Engineer: The target is endoribonuclease YbeY from Alphaproteobacteria: MNDPCDSRRSSEGSEQDGSEPPSPAAQTIELDVVHEAGDWSSVPDIDNIIRRAAQAAATEPEAELAGASAALALSSDEHVATLNAAYRGKPSPTNVLSFPVASGLPVGSGAQRFIGDIVLAAETVAAEAVAMRIPTSHHLQHLVVHGLLHLVGFDHETDEEATRMEALETRILATLDIADPYAPIEADSEE

The starting design is a 63-residue minibinder: MKIHIEPPESPVFYRLAEHLIKSVGDELDEFYAFEKDGKFIFIFITEEGTYITPTKAIGPDSQ

The predicted pose of the binder on its target:
């Protein structure tokens, strides 16, 4: 009898050895997740949930996120409202703020292209998920994808841009088994 | 390398500055970061030139 056959080689139907997934550095986005404020305990394993959304986005070639780096802060309505008032003139919280940096900046040898920062507001994200009757984790993952696309220059300035960005979001979210957030729904029947 | 950072005292501002410095790496000679007219301004001076990235907050337009 041989040594035990390949035990536990469950990942990827890799019939060969490896076994392990490829290194994420060359094929992924590096996301610096910072716990700044807010009660995020309603999303267990939140760092992994966020990184899975970022990786799904980076896997999509049209998003052009592979090999980039970004920062993401899990924060509160209070902190986000302060930023929103100071930098957008709106004295209220919002679910997410994105702070992109210019493209074409120099990137040092061995460094990654930094694309910006995303700040999320815990109370607003949770309340929106309840109102939309979806898991907070799904809403969070959508906002992570949405924020990352803004960091690389996707926008809603024209109908064509909006259609393209929304289609890309929907495609990425489908790989996470999240329903199309832009699909027509009968949400007006109740509130 | 010279680093010049002026108010605001905001975590997002410092995170942006720190990551930008790291991304440019050893080529960076001078770095300036400040706020003006509701934007963060980051300036990088290297042997190849001067680069400026104003950073403006973008909110959601819904989904």
């Amino acid at each position: 009898m041989n040594d035990p056959c390949d035990s536990r080689r469950s990942s990827e139907g890799s019939e060969q050895d490896g076994s392990e997934p490829p290194s994420p550095a060359a094929q992924t986005i590096e996301l610096d997740v910072v716990h700044e404020a807010g009660d995020w305990s309603s999303v267990p394993d939140i760092d992994n949930i966020i990184r899975r959304a970022a990786q799904a986005a980076a896997t999509e070639p049209e998003a052009e996120l592979a090999g980039a780096s970004a920062a993401l802060a899990l924060s509160s309505d209070e902190h986000v409202a302060t930023l929103n008032a100071a930098y957008r003139g709106k004295p209220s919280p919002t679910n997410v703020l994105s702070f992109p940096v210019a493209s074409g900046l120099p990137v040092g040898s061995g460094a990654q292209r930094f694309i910006g920062d995303i700040v999320l507001a815990a109370e607003t994200v949770a309340a929106e998920a309840v109102a939309m009757r979806i898991p907070t984790s799904h809403h969070l993952q959508h906002l992570v994808v949405h924020g990352l696309l803004h960091l690389v220059g996707f926008d809603h300035e024209t109908d064509e841009e909006a259609t393209r960005m929304e289609a890309l979001e929907t495609r990425i979210l489908a790989t996470l088994d999240i329903a199309d957030p832009y699909a027509p729904i009968e949400a007006d029947s109740e509130e | 390398m010279k680093i010049h950072i002026e108010p605001p005292e905001s975590p997002v501002f410092y995170r942006l500055a720190e990551h930008l410095i790291k991304s440019v790496g050893d080529e960076l000679d001078e770095f300036y970061a400040f706020e003006k007219d509701g934007k963060f301004i980051f300036i990088f001076i290297t042997e190849e030139g001067t680069y400026i990235t104003p950073t403006k907050a973008i909110g959601p337009d819904s989904q």

Where does it sit?

Analyst: Its first helix lies across target Asp32, Phe99, Phe114 and Asp117. Its strands meet target Tyr87 and the loop from Pro100 to Pro106, and its tail runs past target Ser98 toward His156. All structures and changes in binding here are predictions, not measurements.

Engineer: What does V24M do in the binder's first helix?

Analyst: Predicted binding is unchanged, so valine stays. Methionine still touches target Pro106 but loses the backbone hydrogen bond to target Gly108.

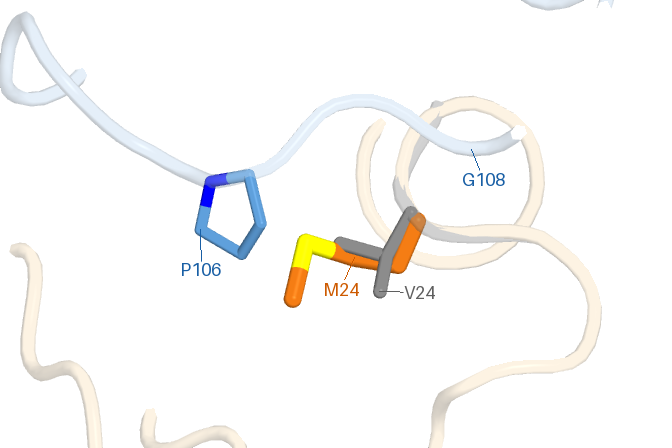
V24M beside target Pro106 and Gly108, with the old side chain gray, the new one orange and target residues blue. Here and below, any dashes link polar atoms that lie close in one sampled model; the discussion ignores those that don't recur across predictions.

Engineer: And Q63N, at the end of the tail?

Analyst: It is predicted to be harmless, with no gain to carry forward. Neither amide side chain holds a lasting contact with the target.

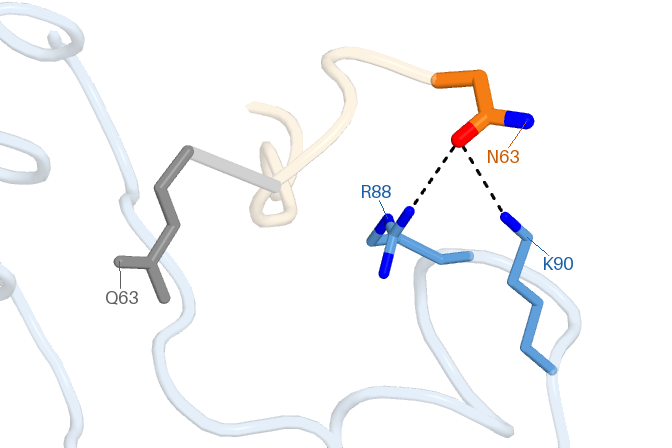
Q63N near target Arg88 and Lys90, with the old binder laid onto the new pose.

Engineer: How about D61S, also in the tail?

Analyst: The variant comes out level in the prediction and is set aside. Serine removes a negative charge near target Asp155 and stays against target His156, which suggests that the repulsion costs little.

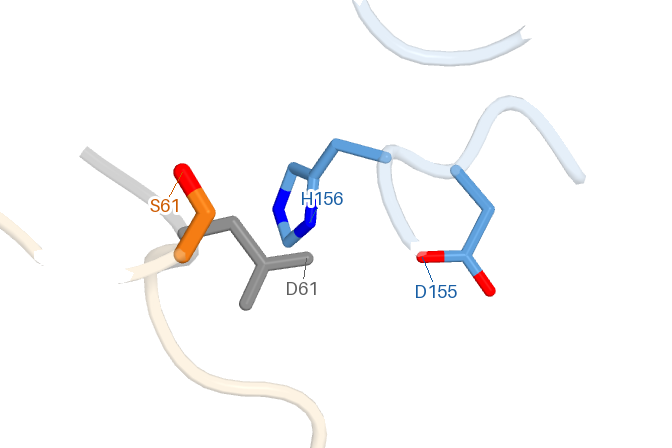
D61S with target Asp155 and His156.

Engineer: What happens with T53V, in the fourth strand?

Analyst: It is predicted to bind worse, so threonine remains. Both side chains rest against target Ala102 and Leu105, but valine has no hydroxyl to hydrogen bond with the Ala102 backbone. That missing bond is a likely cause.

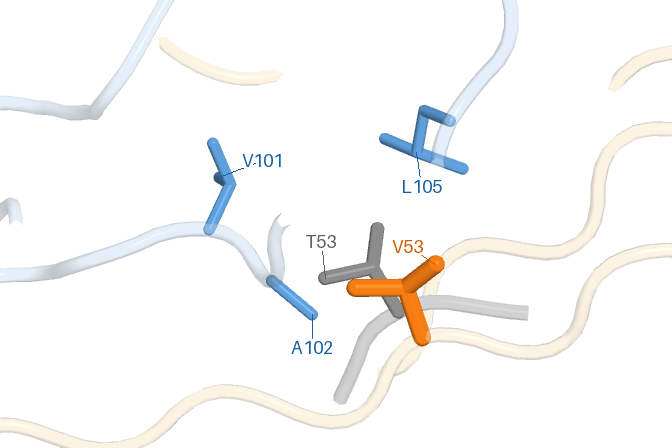
T53V with target Val101, Ala102 and Leu105.

Engineer: What about G38V+K56I+A57I, all in loops?

Analyst: That variant comes out far behind in the prediction and is dropped. Binder Val38 presses on target Tyr87, which glycine only grazes. Binder Ile57 also reaches Tyr87 while keeping alanine's contacts with target Arg88 and Phe99, and position 56 stays peripheral. Crowding around Tyr87 is plausible, but no single substitution can be blamed.

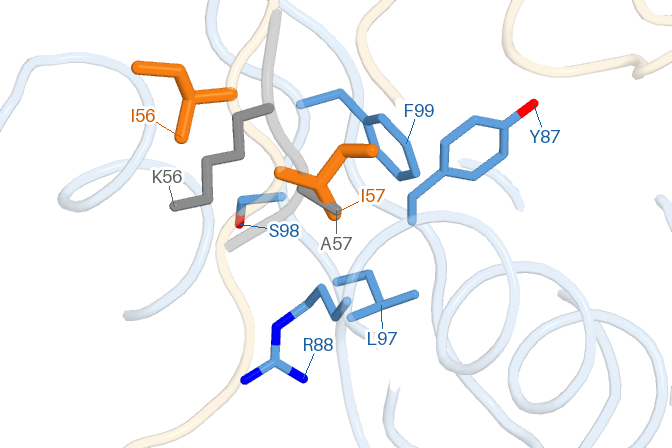
A57I and K56I with target Tyr87, Arg88, Leu97, Ser98 and Phe99.

Engineer: How does F44I fare, in the third strand?

Analyst: It is predicted to bind better and becomes the running best. Isoleucine meets target Leu105 just as phenylalanine does. The smaller, branched side chain may fit more comfortably, though the contacts alone don't explain the gain.

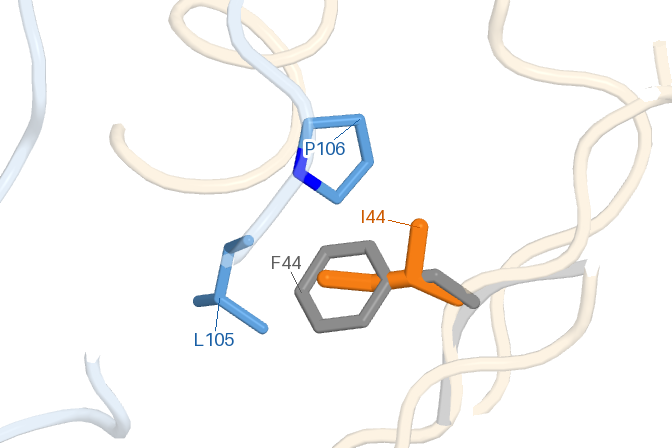
F44I with target Leu105 and Pro106.

Engineer: And T53S+T55V+S62D, across the fourth strand and tail?

Analyst: Together they come out ahead in the prediction, and all three join the running best. Binder Ser53 retains a hydroxyl and the bond to the target's Ala102 backbone. Binder Val55 extends threonine's contact with target Phe99 to Pro100 and Val101, a nonpolar patch suited to its methyl groups. Binder Asp62 forms a salt bridge with target Arg88, whereas serine merely brushes target His156. Their separate contributions are unknown.

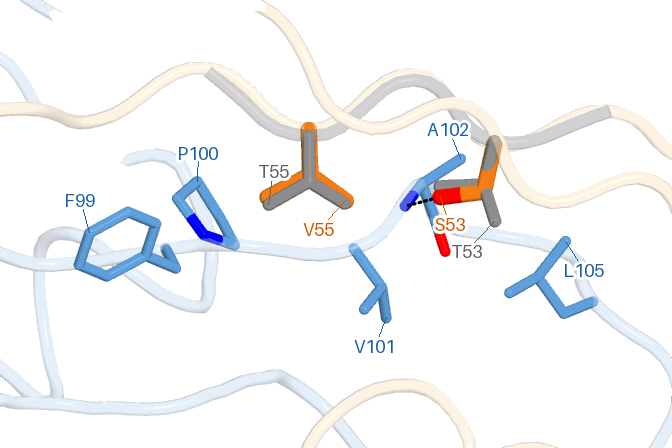
T53S and T55V with target Phe99, Pro100, Val101, Ala102 and Leu105.

Engineer: What does V12Y do, early in the first helix?

Analyst: It is predicted to be harmful and is not kept. Tyrosine retains target Leu83 and Asp117 but trades Phe99 for Val119. Binder Leu16 also loses target Phe99, and binder Arg15 loses its salt bridge to target Glu36. The large ring probably disturbs how the helix sits.

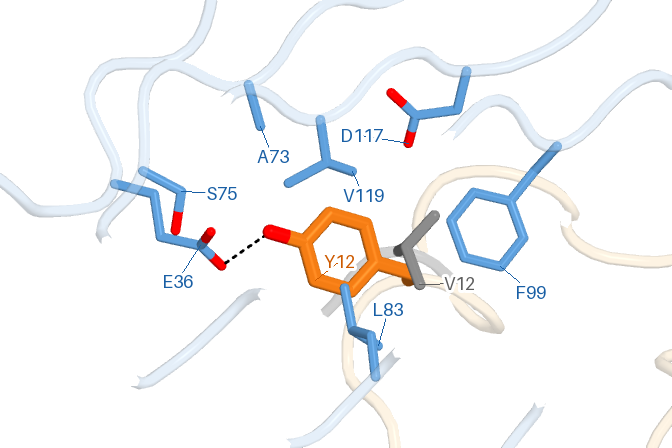
V12Y with target Glu36, Leu83, Phe99, Asp117 and Val119.

Engineer: And P8S, in the loop before that helix?

Analyst: This substitution is predicted to be helpful and enters the running best. Like proline, serine only skims target Tyr87, but binder Ser10 now lies against that tyrosine and hydrogen bonds to it. Removing proline's rigid ring may let the loop settle closer.

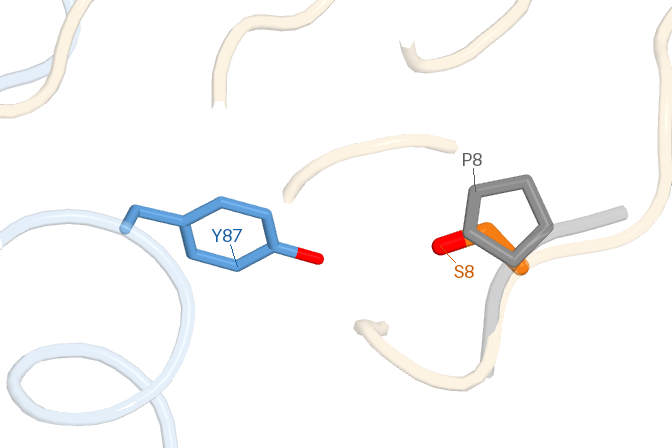
P8S with target Tyr87.

Engineer: What about I44M, back in the third strand?

Analyst: The prediction shows no real change, so isoleucine stays. Methionine keeps target Leu105 and gives up Pro106. New contacts elsewhere, including a salt bridge from binder Asp61 to target Lys90, bring no net advantage.

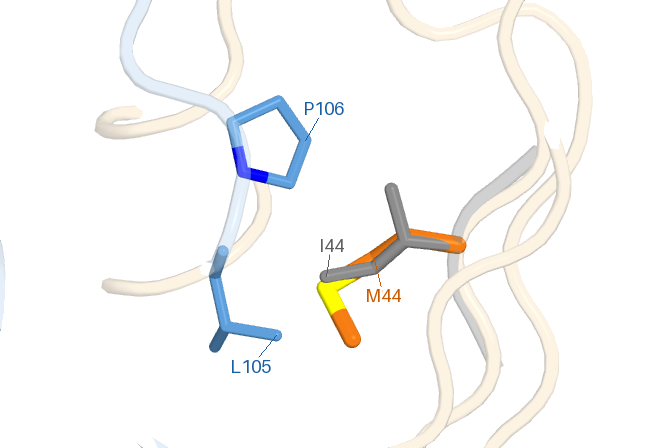
I44M with target Leu105 and Pro106.

Engineer: How does I58L do, in the tail?

Analyst: It ties with the running best in the prediction and is not adopted. Leucine loses target His150 but keeps Pro100 and the bond to target Ser98. That bond joins two backbones, which may explain the tolerance.

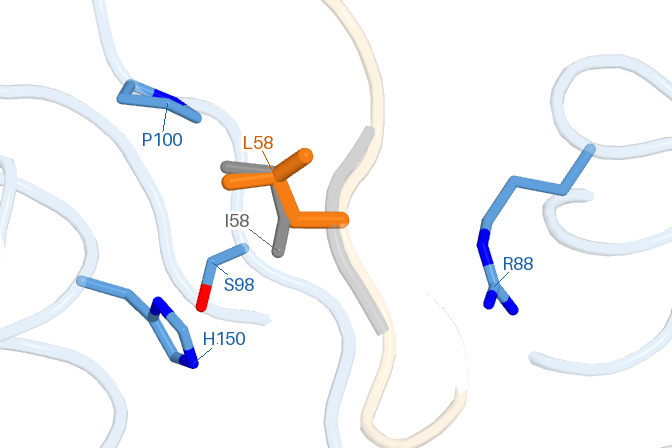
I58L with target Arg88, Ser98, Pro100 and His150.

Engineer: And H19Y, in the first helix?

Analyst: It is predicted to bind about equally well, and histidine is retained. Tyrosine also offers a ring with a polar group, hydrogen bonding to target Asp32 and lying against Ala71 and Phe114 as histidine does.

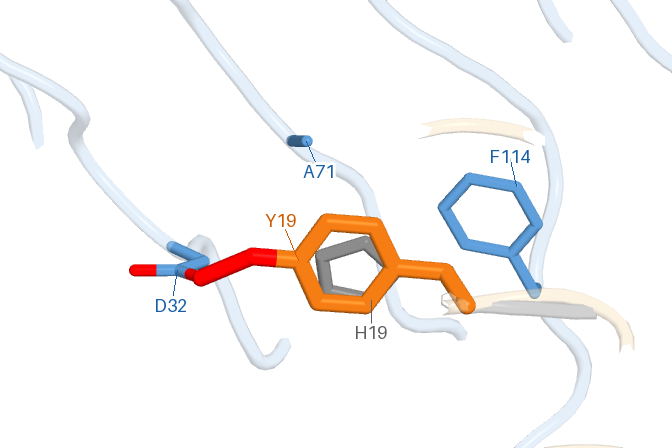
H19Y with target Asp32, Ala71 and Phe114.

Engineer: What comes of F40L, in the third strand?

Analyst: The substitution is predicted to be harmless, leaving the running best as it is. Leucine touches target Tyr87 and Phe99 as phenylalanine does, so an aromatic ring seems unnecessary here.

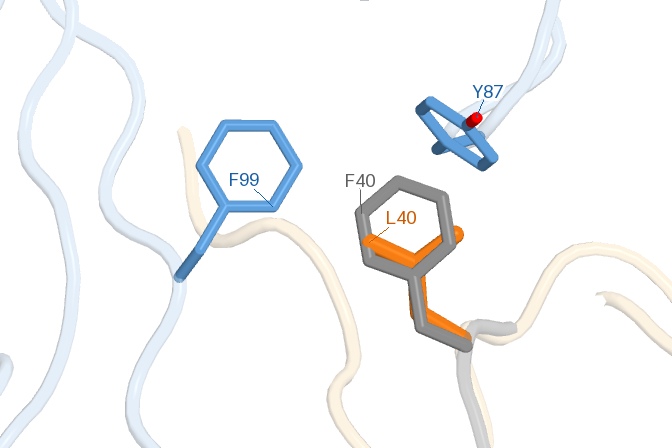
F40L with target Tyr87 and Phe99.

Engineer: What about L20M+E35D+Y51R, in the first helix and the second and fourth strands?

Analyst: The combination is predicted to bind worse and is discarded. Binder Met20 preserves leucine's contacts with target Val101 and Phe114. Binder Asp35, a carbon shorter than glutamate, loses target Tyr87, hydrogen bond included. Binder Arg51 exchanges tyrosine's contact with target Pro106 for Leu105 and a bond to the Gly104 backbone, and binder Ile44 loses Pro106 too. The losses at Tyr87 and Pro106 could each matter, but this variant cannot separate them.

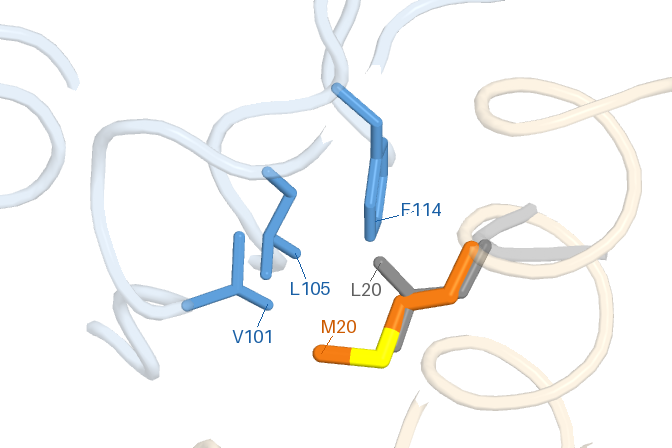
L20M with target Val101, Leu105 and Phe114.

Engineer: And P11I+P54S+I58V, in the first helix, fourth strand and tail?

Analyst: They come out even in the prediction, and none is carried forward. Binder position 11 remains at the fringe of target Glu36, and Ser54 gives up proline's faint contacts with target Pro100 and Ala102. Binder Val58 matches isoleucine, keeping target Pro100, His150 and the Ser98 backbone bond.

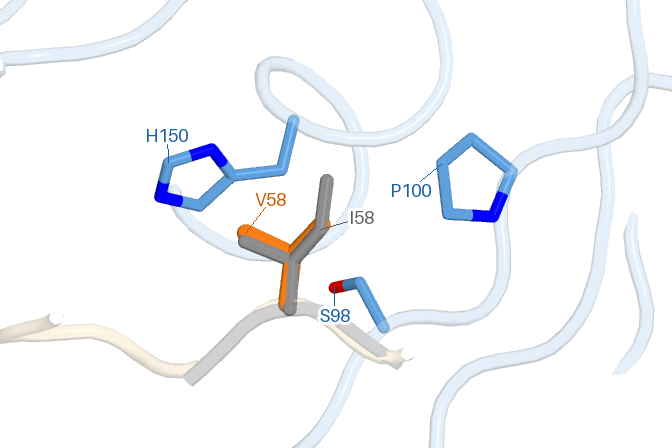
I58V with target Ser98, Pro100 and His150.

Engineer: How does H19Q fare in the helix?

Analyst: Predicted binding holds steady, so histidine stays. Glutamine's amide preserves the hydrogen bond to target Asp32 and the contact with Phe114, though it no longer nestles against Asp32 or Ala71. The bond may matter more than the ring.

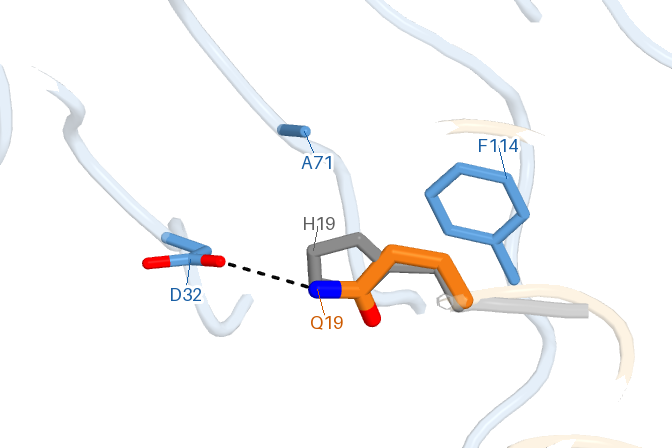
H19Q with target Asp32, Ala71 and Phe114.

Engineer: And L20H, next to it?

Analyst: It comes out behind in the prediction, so leucine is kept. Histidine still reaches target Val101 and Phe114, but its polar ring probably suits those greasy neighbours less well. Binder Ile44 also loses target Pro106, and binder Ser53 sits less snugly against target Ala102.

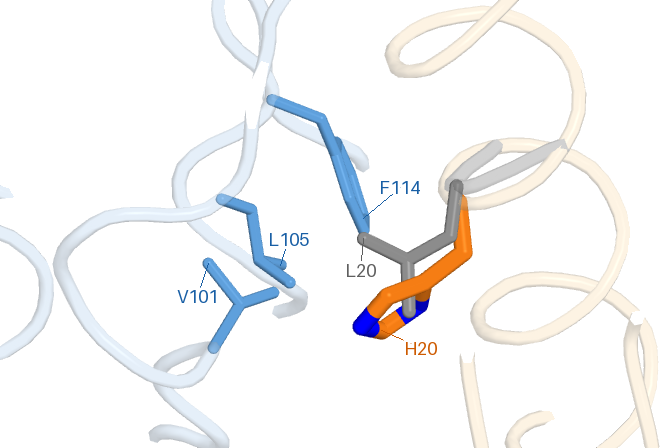
L20H with target Val101, Leu105 and Phe114.

Engineer: What does L20W+K56M+D62W do, in the helix and tail?

Analyst: It is predicted to bind far worse and is rejected. Binder Trp20 leaves target Val101 and Phe114 for Leu105, while binder Ile44 loses both Leu105 and Pro106. Position 56 remains marginal. Binder Trp62 gives up the salt bridge to target Arg88 to lie among target His142, Leu143, His146 and His156, hydrogen bonding to Tyr182. Bulk at position 20 and the lost charge pair are both plausible causes, though neither is isolated.

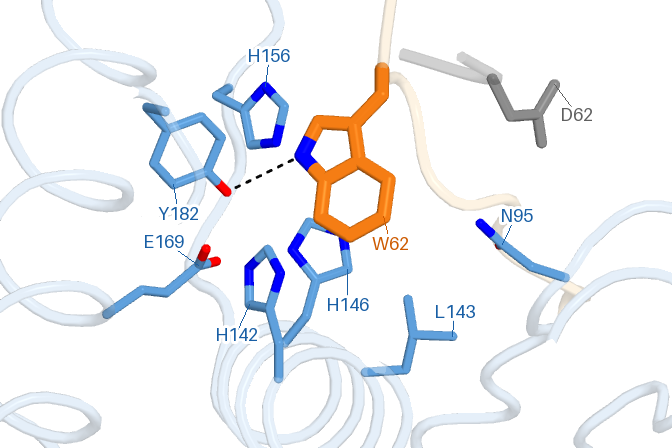
D62W with target His142, Leu143, His146, His156 and Tyr182, with the old binder laid onto the new pose.

Engineer: Which design is best overall?

Analyst: The one carrying P8S+F44I+T53S+T55V+S62D, which is predicted to bind far better than the start and has a confidently modelled interface: MKIHIEPSESPVFYRLAEHLIKSVGDELDEFYAFEKDGKFIFIIITEEGTYISPVKAIGPDDQ

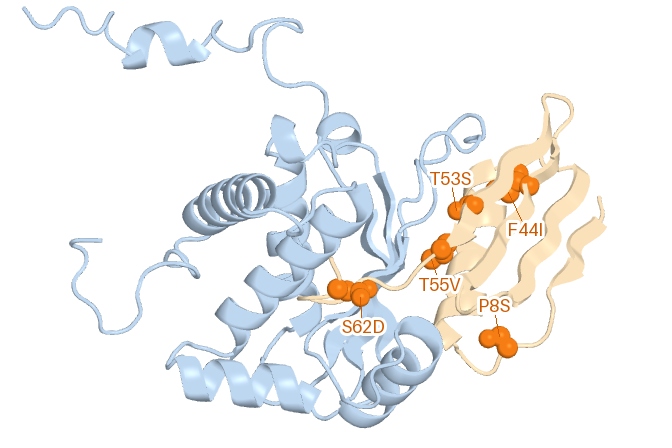
The final complex, with the target pale blue, the binder pale orange and side chains that differ from the start as orange spheres.

Engineer: So what does this target want from a binder?

Analyst: The predictions favor moderately sized nonpolar side chains over the target's Phe99, Val101, Leu105 and Phe114, supplied by binder Val12, Leu16, Leu20, Ile44 and Val55. Binder position 40 accepts phenylalanine or leucine, and position 58 takes isoleucine, leucine or valine while its backbone pairs with target Ser98.

Around that core, they favor a hydroxyl at binder position 53 for the target's Ala102 backbone, a hydrogen-bonding side chain at 19 for target Asp32, and serine over proline at 8. In the best model, binder Ser10 and Glu35 bond to target Tyr87, binder Arg15 pairs with target Glu36 and Asp117, and binder Asp62 pairs with target Arg88.

The predictions argue against tyrosine at binder position 12, histidine at 20 and valine at 53. Added bulk at 38 and 57, tryptophan at 20 and 62, and aspartate at 35 with arginine at 51 also deserve caution, though that evidence comes only from combined substitutions.